A phenylalanine on one helix of the target, a histidine kinase from the DPANN group, lies amid a patch of nonpolar side chains bordered by lysines and glutamates. A 92-residue minibinder meets this site with its first two helices.

The target sequence, possibly a single domain of the kinase: MADAYKVGDIMVRDVLTVEPHTKLLDCAKKMAEKKVGCLVIVIDDQVKGMLTEQDLARKVVAQEIDAASTPVSEIMSVSITTIEPERDIRDAIQLMGANEIKHLPVLVEGKLAGIITFKDIIKIEPALIELLSFKSAN

The starting binder: SPGLDLLEDHLFPQLKFMRLPSASAEDKATARRLFDVAFPKIREVVALEEEVERRKAAGELSEAEEAARRAEIERKYREAEVEYNKFRDHVN

Co-folded model of the target and the binder:
């Protein structure tokens, strides 16, 4: 196989976004309605943070935080690993493994252009994960 | 889908485990052996689930045919899960 997919070929362009003041309950409702496992917090298309369904379970529900009154900015992850759309999906997989994350916002010139997820990659090329998992780096 | 979730739970820990500097060559070889047993079984489940959804969307399955196929998928899922659990217990 001579060619590989680029991040831009697989990324979801219609990203669920919210602003930092959005309440966690509304974030949960939006994720459920859109059937997505994460959302991206933005101001003027600039990524300020991320929130996942796992975050809602571990950081909100398990901690008994009032989701109706608490803004996402209080819970969101702010140290965000991102990628560019022209990068090879193998680079995305390596970043996901190295940082133990399943979601990467995709940026063009510092602005949110999409999101690539581990689940979307495995739907298309599960054998690539197997290959990269066992490939000798040395 | 349950099969896709199992596939994700199989592949993501494998990706992480093979990068751990603390994992010995023997641990990685064991992980590979367990992965090789579980992976094709999990992929079979995903393929069966996708086929049911495709045929259902196309109107090609009666209610009885769909139920029979989902029962087979459940059996295959349980078989894959046994082998997945051996892998999971090794890498987690």
């Amino acid at each position: 196989m001579a060619d590989a997919y680029k991040v831009g070929d697989i990324m979801v362009r219609d990203v669920l976004t919210v602003e930092p003041h959005t309440k966690l309950l509304d974030c949960a409702k939006k994720m459920a309605e859109k059937k997505v496992g994460c959302l991206v917090i933005v101001i003027d298309d600039q990524v300020k943070g991320m929130l996942t369904e796992q975050d809602l379970a571990r950081k909100v529900v398990a901690q008994e935080i009032d989701a109706a009154s608490t803004p996402v900015s209080e819970i969101m992850s702010v140290s965000i690993t991102t990628i560019e759309p022209e990068r090879d999906i193998r680079d995305a997989i390596q970043l996901m493994g190295a940082n133990e994350i399943k979601h990467l916002p995709v940026l063009v010139e510092g602005k949110l252009a999409g999101i690539i997820t581990f689940k979307d990659i495995i739907k298309i090329e599960p054998a690539l994960i197997e290959l990269l998992s066992f490939k000798s780096a040395n | 889908s349950p099969g896709l979730d199992l596939l994700e739970d199989h592949l993501f820990p494998q990706l992480k485990f093979m990068r751990l500097p603390s994992a010995s060559a023997e641990d990685k070889a064991t992980a590979r052996r367990l992965f090789d047993v579980a992976f094709p079984k999990i992929r079979e489940v995903v393929a069966l689930e996708e086929e049911v959804e495709r045929r259902k969307a196309a109107g090609e399955l009666s209610e009885a045919e769909e139920a029979a196929r989902r029962a087979e998928i459940e059996r295959k899922y349980r078989e894959a899960e046994v082998e997945y659990n051996k892998f999971r217990d090794h890498v987690n």

Every structure and outcome here comes from a computational prediction, with nothing measured in a laboratory. That phenylalanine, target F118, faces binder helix 1, while helix 2 lies against target P126, E130 and F134. Each candidate makes one binder mutation in the working design, the best so far, and is compared with it.

## Candidate 1: H10L

Problem: Binder H10, on helix 1, has no stable contact with the target. What does H10L do?

Solution: The candidate is far more likely to bind, by the model, and becomes the working design. L10 makes no stable contact either, although binder L7 now reaches target P126 and binder L15 reaches target S133, while other contacts lapse. The contacts do not readily explain the gain; leucine may stabilize the helix.

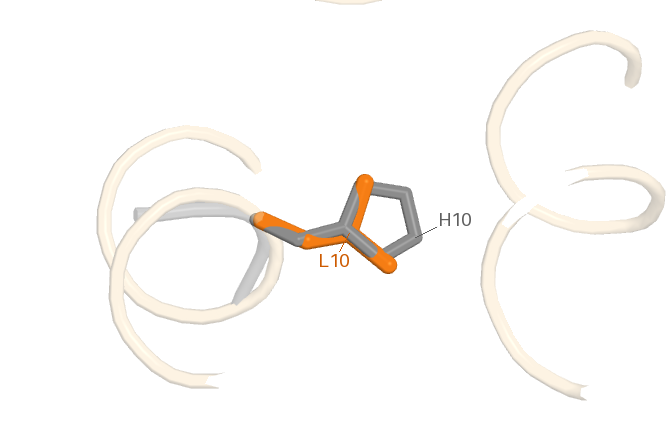
H10L, with no target residue near enough to draw; close-ups show the old side chain in gray, the new in orange and target residues in blue. Here and below, any dashes link polar atoms that lie close in one sampled model; the discussion ignores those that don't recur across predictions.

## Candidate 2: L15Q

Problem: L15, on helix 1, rests against target I93, G97 and S133. How does L15Q fare?

Solution: By the model, binding is less likely, so leucine stays. Glutamine only grazes those residues, along with target F118 and I129. Its polar amide probably suits this largely nonpolar patch poorly.

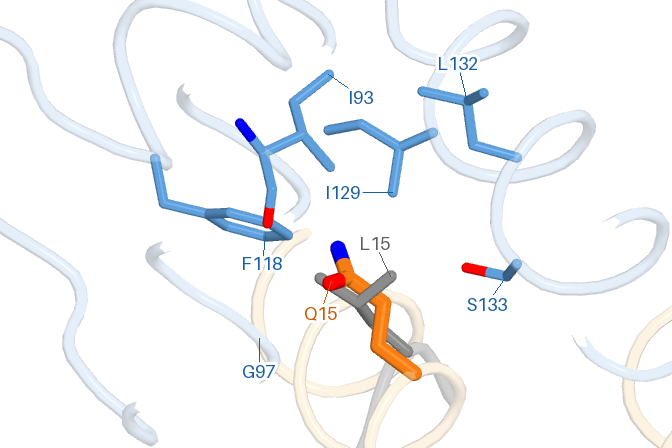
L15Q among target I93, G97, F118, I129 and S133.

## Candidate 3: F39M

Problem: F39, on helix 2, leans on target E130. What follows from F39M?

Solution: The modelled likelihood of binding is about the same, and F39 is retained. Methionine also lies against E130, suggesting that this contact does not require an aromatic ring.

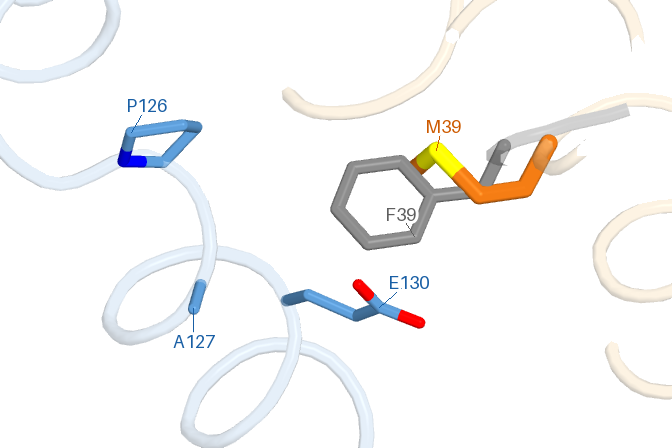
F39M beside target P126, A127 and E130.

## Candidate 4: R19W

Problem: R19, on helix 1, hydrogen-bonds to target Q94 and touches G97. What is the effect of R19W?

Solution: The model finds this candidate less likely to bind, and it is dropped. Tryptophan finds no lasting partner on the target. The lost contacts may matter, or the bulky, rigid ring may be hard to accommodate.

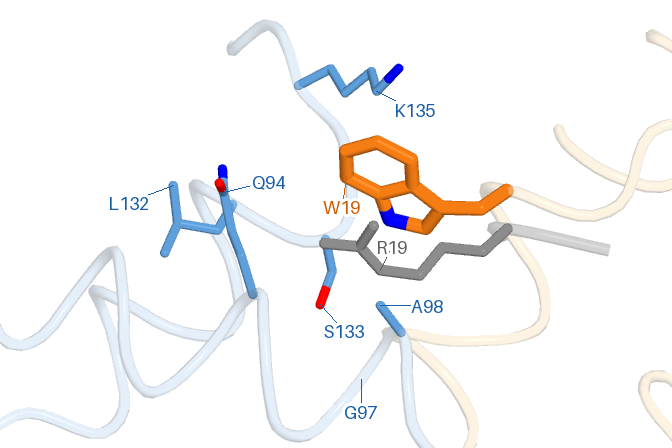
R19W near target Q94, G97, A98, L132 and S133.

## Candidate 5: D36Y

Problem: D36, on helix 2, holds its negative charge close to that of target E130. What happens with D36Y?

Solution: Binding is about as likely as before, by the model, so D36 remains. Tyrosine hydrogen-bonds to target E130 and lies against both E130 and F134. These contacts bring no clear benefit, and the original repulsion may be mild.

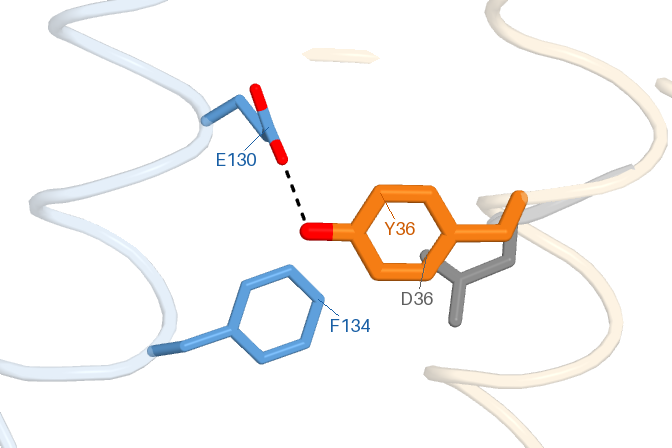
D36Y with target E130 and F134.

## Candidate 6: L11Y

Problem: L11, on helix 1, sits among target F118, I122, P126 and I129. How does L11Y compare?

Solution: It is less likely to bind, by the model, and is set aside. Tyrosine keeps those partners, adds target E130 and hydrogen-bonds to the backbone of P126. However, binder L7 loses target P126, and binder L15 and M18 lose target S133. The larger ring probably disturbs its neighbours' fit.

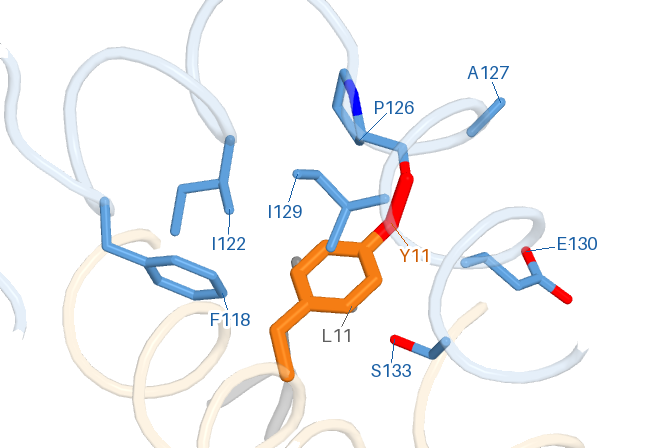
L11Y among target F118, I122, P126, I129 and E130.

## Candidate 7: E8V

Problem: E8, on helix 1, forms salt bridges with target K102 and K119 and touches F118 and I122. What does E8V do?

Solution: The model judges binding less likely, so glutamate stays. Valine touches target K119 and I122, but it cannot form salt bridges and no longer reaches F118. Glutamate's charge and length probably both suit this lysine-bordered spot.

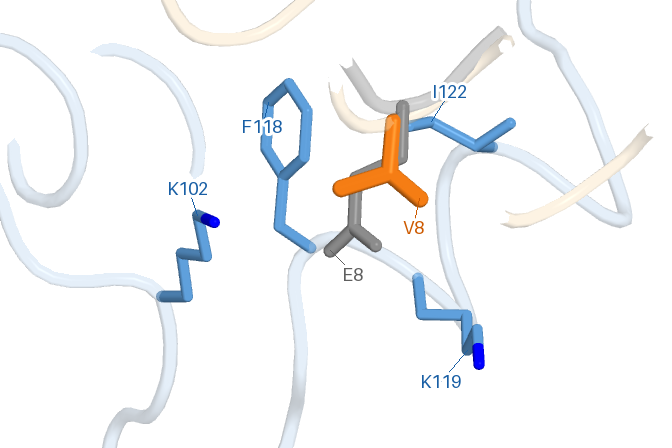
E8V with target K102, F118, K119 and I122.

## Candidate 8: M18H

Problem: M18, on helix 1, lies against target S133 and F134. What comes of M18H?

Solution: The predicted chance of binding hardly moves, and M18 is kept. Histidine holds on to F134 but gives up S133, suggesting some tolerance at this position.

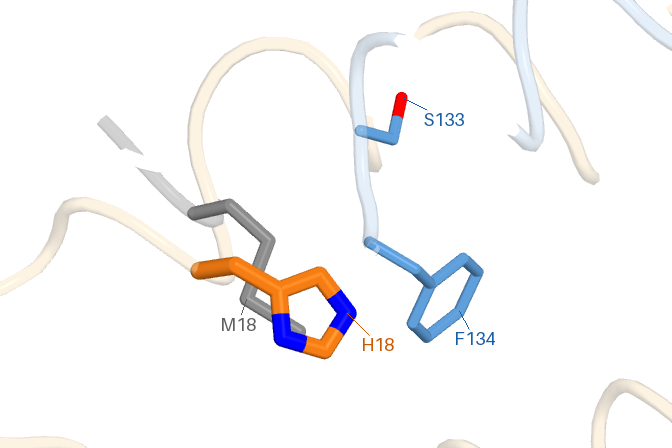
M18H beside target S133 and F134.

## Candidate 9: L7A

Problem: L7, on helix 1, contacts target I122 and P126. How does L7A fare?

Solution: By the model, the candidate is about equally likely to bind, and the working design stands. Alanine only brushes I122, so leucine's contacts here appear to contribute little.

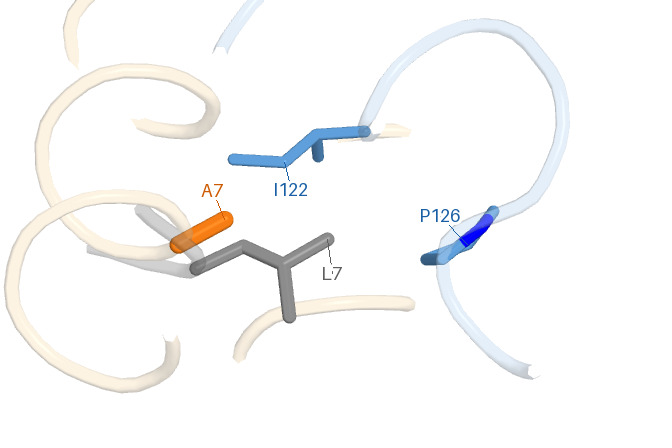
L7A beside target I122 and P126.

## Candidate 10: D5Q

Problem: D5, on helix 1, forms a salt bridge with target K119. What is the effect of D5Q?

Solution: The model sees little change in the likelihood of binding, and D5 stays. Glutamine hydrogen-bonds to the same lysine, so a neutral polar partner seems sufficient.

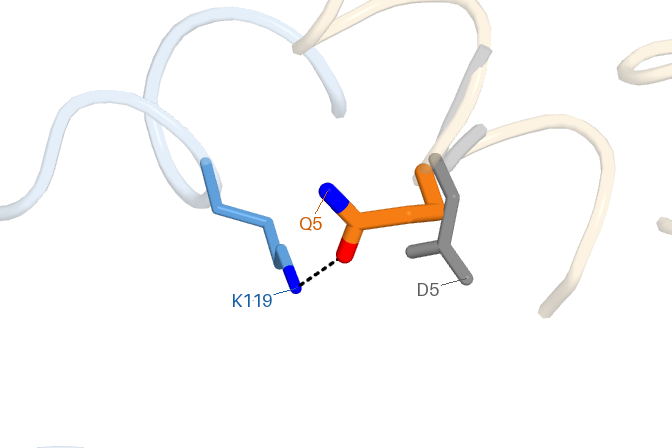
D5Q with target K119.

## Candidate 11: Q14I

Problem: Q14, on helix 1, touches target F134. What happens with Q14I?

Solution: Binding becomes far more likely, by the model, and Q14I joins H10L in the working design. Isoleucine lies against target S133 and F134. Binder F12 also regains target M96, and binder L15 gains a backbone hydrogen bond with S133. A branched hydrocarbon probably suits the ring of F134 better than an amide does.

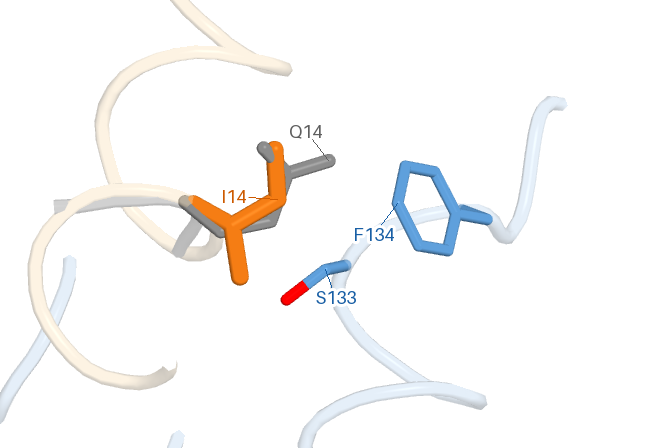
Q14I beside target S133 and F134.

## Candidate 12: L15R

Problem: Binder L15 now touches target I93 and G97 and has a backbone hydrogen bond with S133. What does L15R do?

Solution: This candidate is far less likely to bind, by the model, and is discarded. Arginine touches G97 and hydrogen-bonds to its backbone, but leaves I93. The binder shifts, and its E8 loses the salt bridge to target K119. As with glutamine, the likely problem is a polar group in a nonpolar patch, here compounded by charge and length.

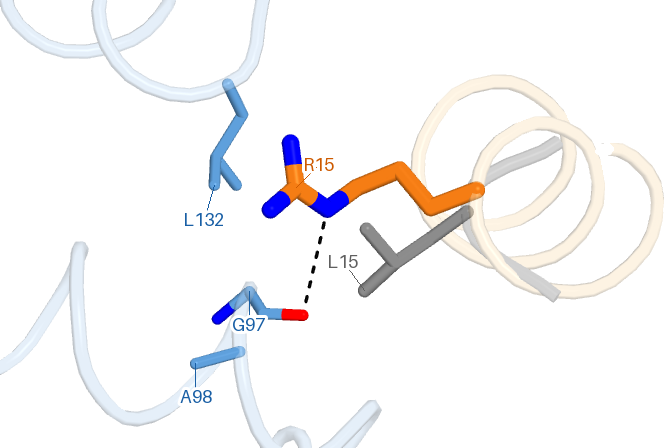
L15R near target G97, A98 and L132, with the old binder overlaid on the new pose.

## Candidate 13: L4V

Problem: L4, early in helix 1, rests on target K119, I122 and K123. How does L4V compare?

Solution: The two are about equally likely to bind, by the model, so L4 remains. The shorter valine reaches both lysines but not I122, a contact that seems dispensable from this position.

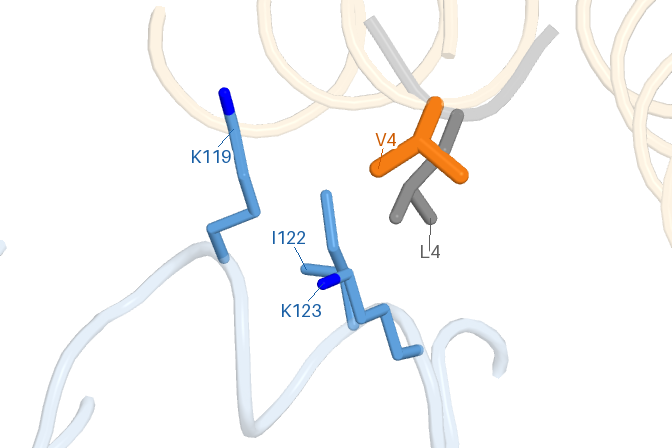
L4V with target K119, I122 and K123.

## Candidate 14: R19A

Problem: In the current working design, R19 only skims target Q94, G97 and A98. What follows from R19A?

Solution: The predicted likelihood of binding is essentially unchanged, and the mutation is not kept. Alanine has no stable target contact, so arginine appears to add little here. Tryptophan's earlier cost may therefore reflect bulk, though it arises in a design where arginine is more engaged.

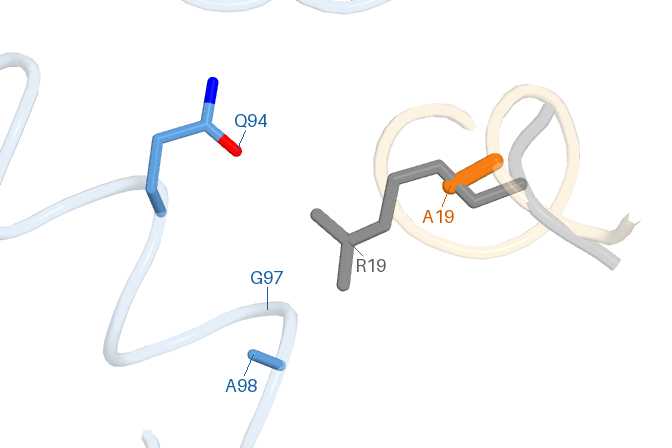
R19A near target Q94, G97 and A98.

## Candidate 15: R19Q

Problem: With binder R19 still just grazing target Q94, G97 and A98, what does R19Q do?

Solution: By the model, binding is about as likely, and R19 stays. Glutamine lightly touches target L132 and S133 instead, consistent with a peripheral position that needs no particular partner.

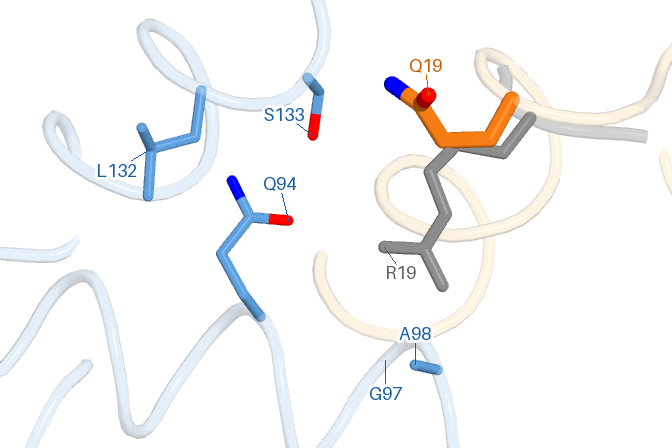
R19Q near target Q94, G97, A98, L132 and S133.

## Candidate 16: L7Y

Problem: Binder L7 lies against target I122 and P126. What comes of L7Y?

Solution: The model makes this candidate less likely to bind, so leucine is retained. Tyrosine keeps both partners, but binder L15 loses its backbone hydrogen bond with target S133, and binder F39 leaves target P126. Since alanine is tolerated, the likely trouble is a large ring altering how the helices sit.

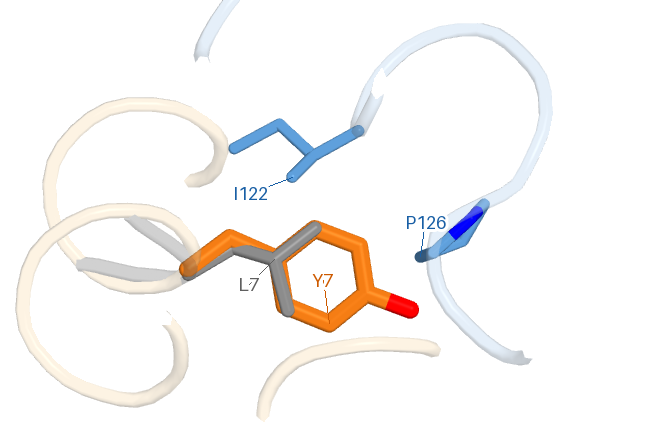
L7Y beside target I122 and P126.

## Candidate 17: F12I

Problem: F12, on helix 1, contacts target M96, E100, I101, K102 and F118. How does F12I fare?

Solution: Binding is far less likely, by the model, and F12 stays. Isoleucine keeps K102 and F118 but loses M96, E100 and I101. It probably lacks the reach and flat surface needed to span from F118 to the target's loop.

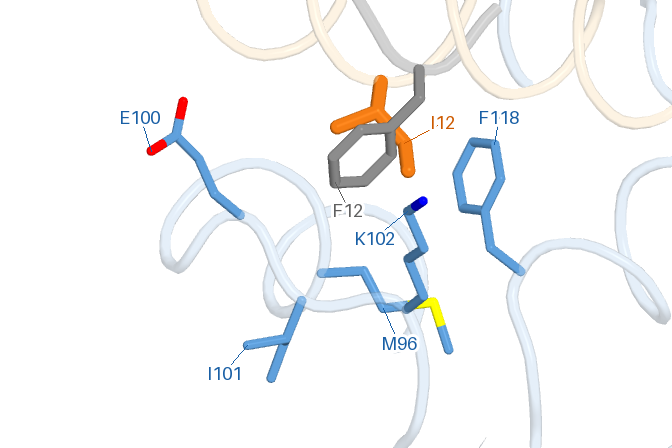
F12I among target M96, E100, I101, K102 and F118.

## Candidate 18: L4I

Problem: Binder L4 touches target K119, I122 and K123. What is the effect of L4I?

Solution: The candidate is about as likely to bind, by the model, and is not carried forward. Like valine, isoleucine keeps the lysines and loses I122, suggesting that several aliphatic shapes serve here.

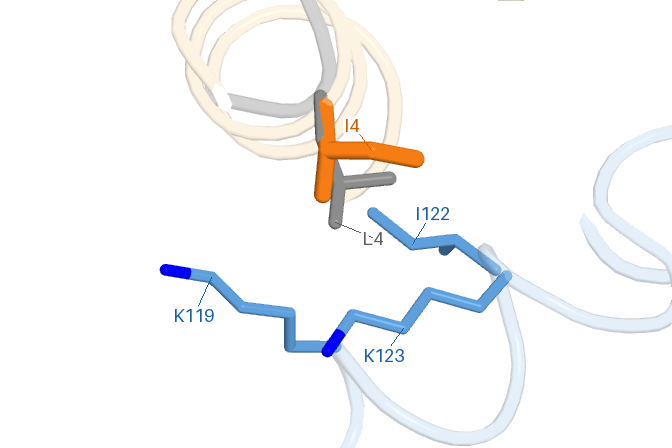
L4I with target K119, I122 and K123.

## What the target wants

The best design carries H10L and Q14I. By the model, it is far more likely to bind than the start, and its interface is predicted with confidence.

Its sequence: SPGLDLLEDLLFPILKFMRLPSASAEDKATARRLFDVAFPKIREVVALEEEVERRKAAGELSEAEEAARRAEIERKYREAEVEYNKFRDHVN

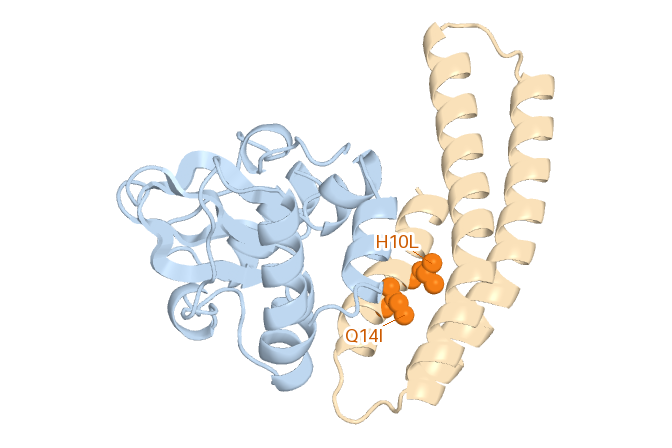
The whole final complex, with the target pale blue, the binder pale orange and the side chains from H10L and Q14I as orange spheres.

The predictions favor a nonpolar face on binder helix 1. Leucine at 11 fits among target F118, I122, P126 and I129, phenylalanine at 12 reaches from target F118 to the loop at E100 to K102, isoleucine at 14 meets target F134, and leucine at 15 covers target I93 and G97. They also favor glutamate at 8, beside target K102 and K119, and leucine at 10, whose benefit appears indirect.

Binder positions 4, 5, 18, 36 and 39 tolerate the replacements tried, as 7 does alanine and 19 does alanine or glutamine. The predictions argue against polar or charged side chains at 15, shorter branched ones at 8 and 12, and large aromatic rings at 7, 11 and 19. A new hydrogen bond is no sure gain on this surface, where well-fitted nonpolar side chains appear to matter most.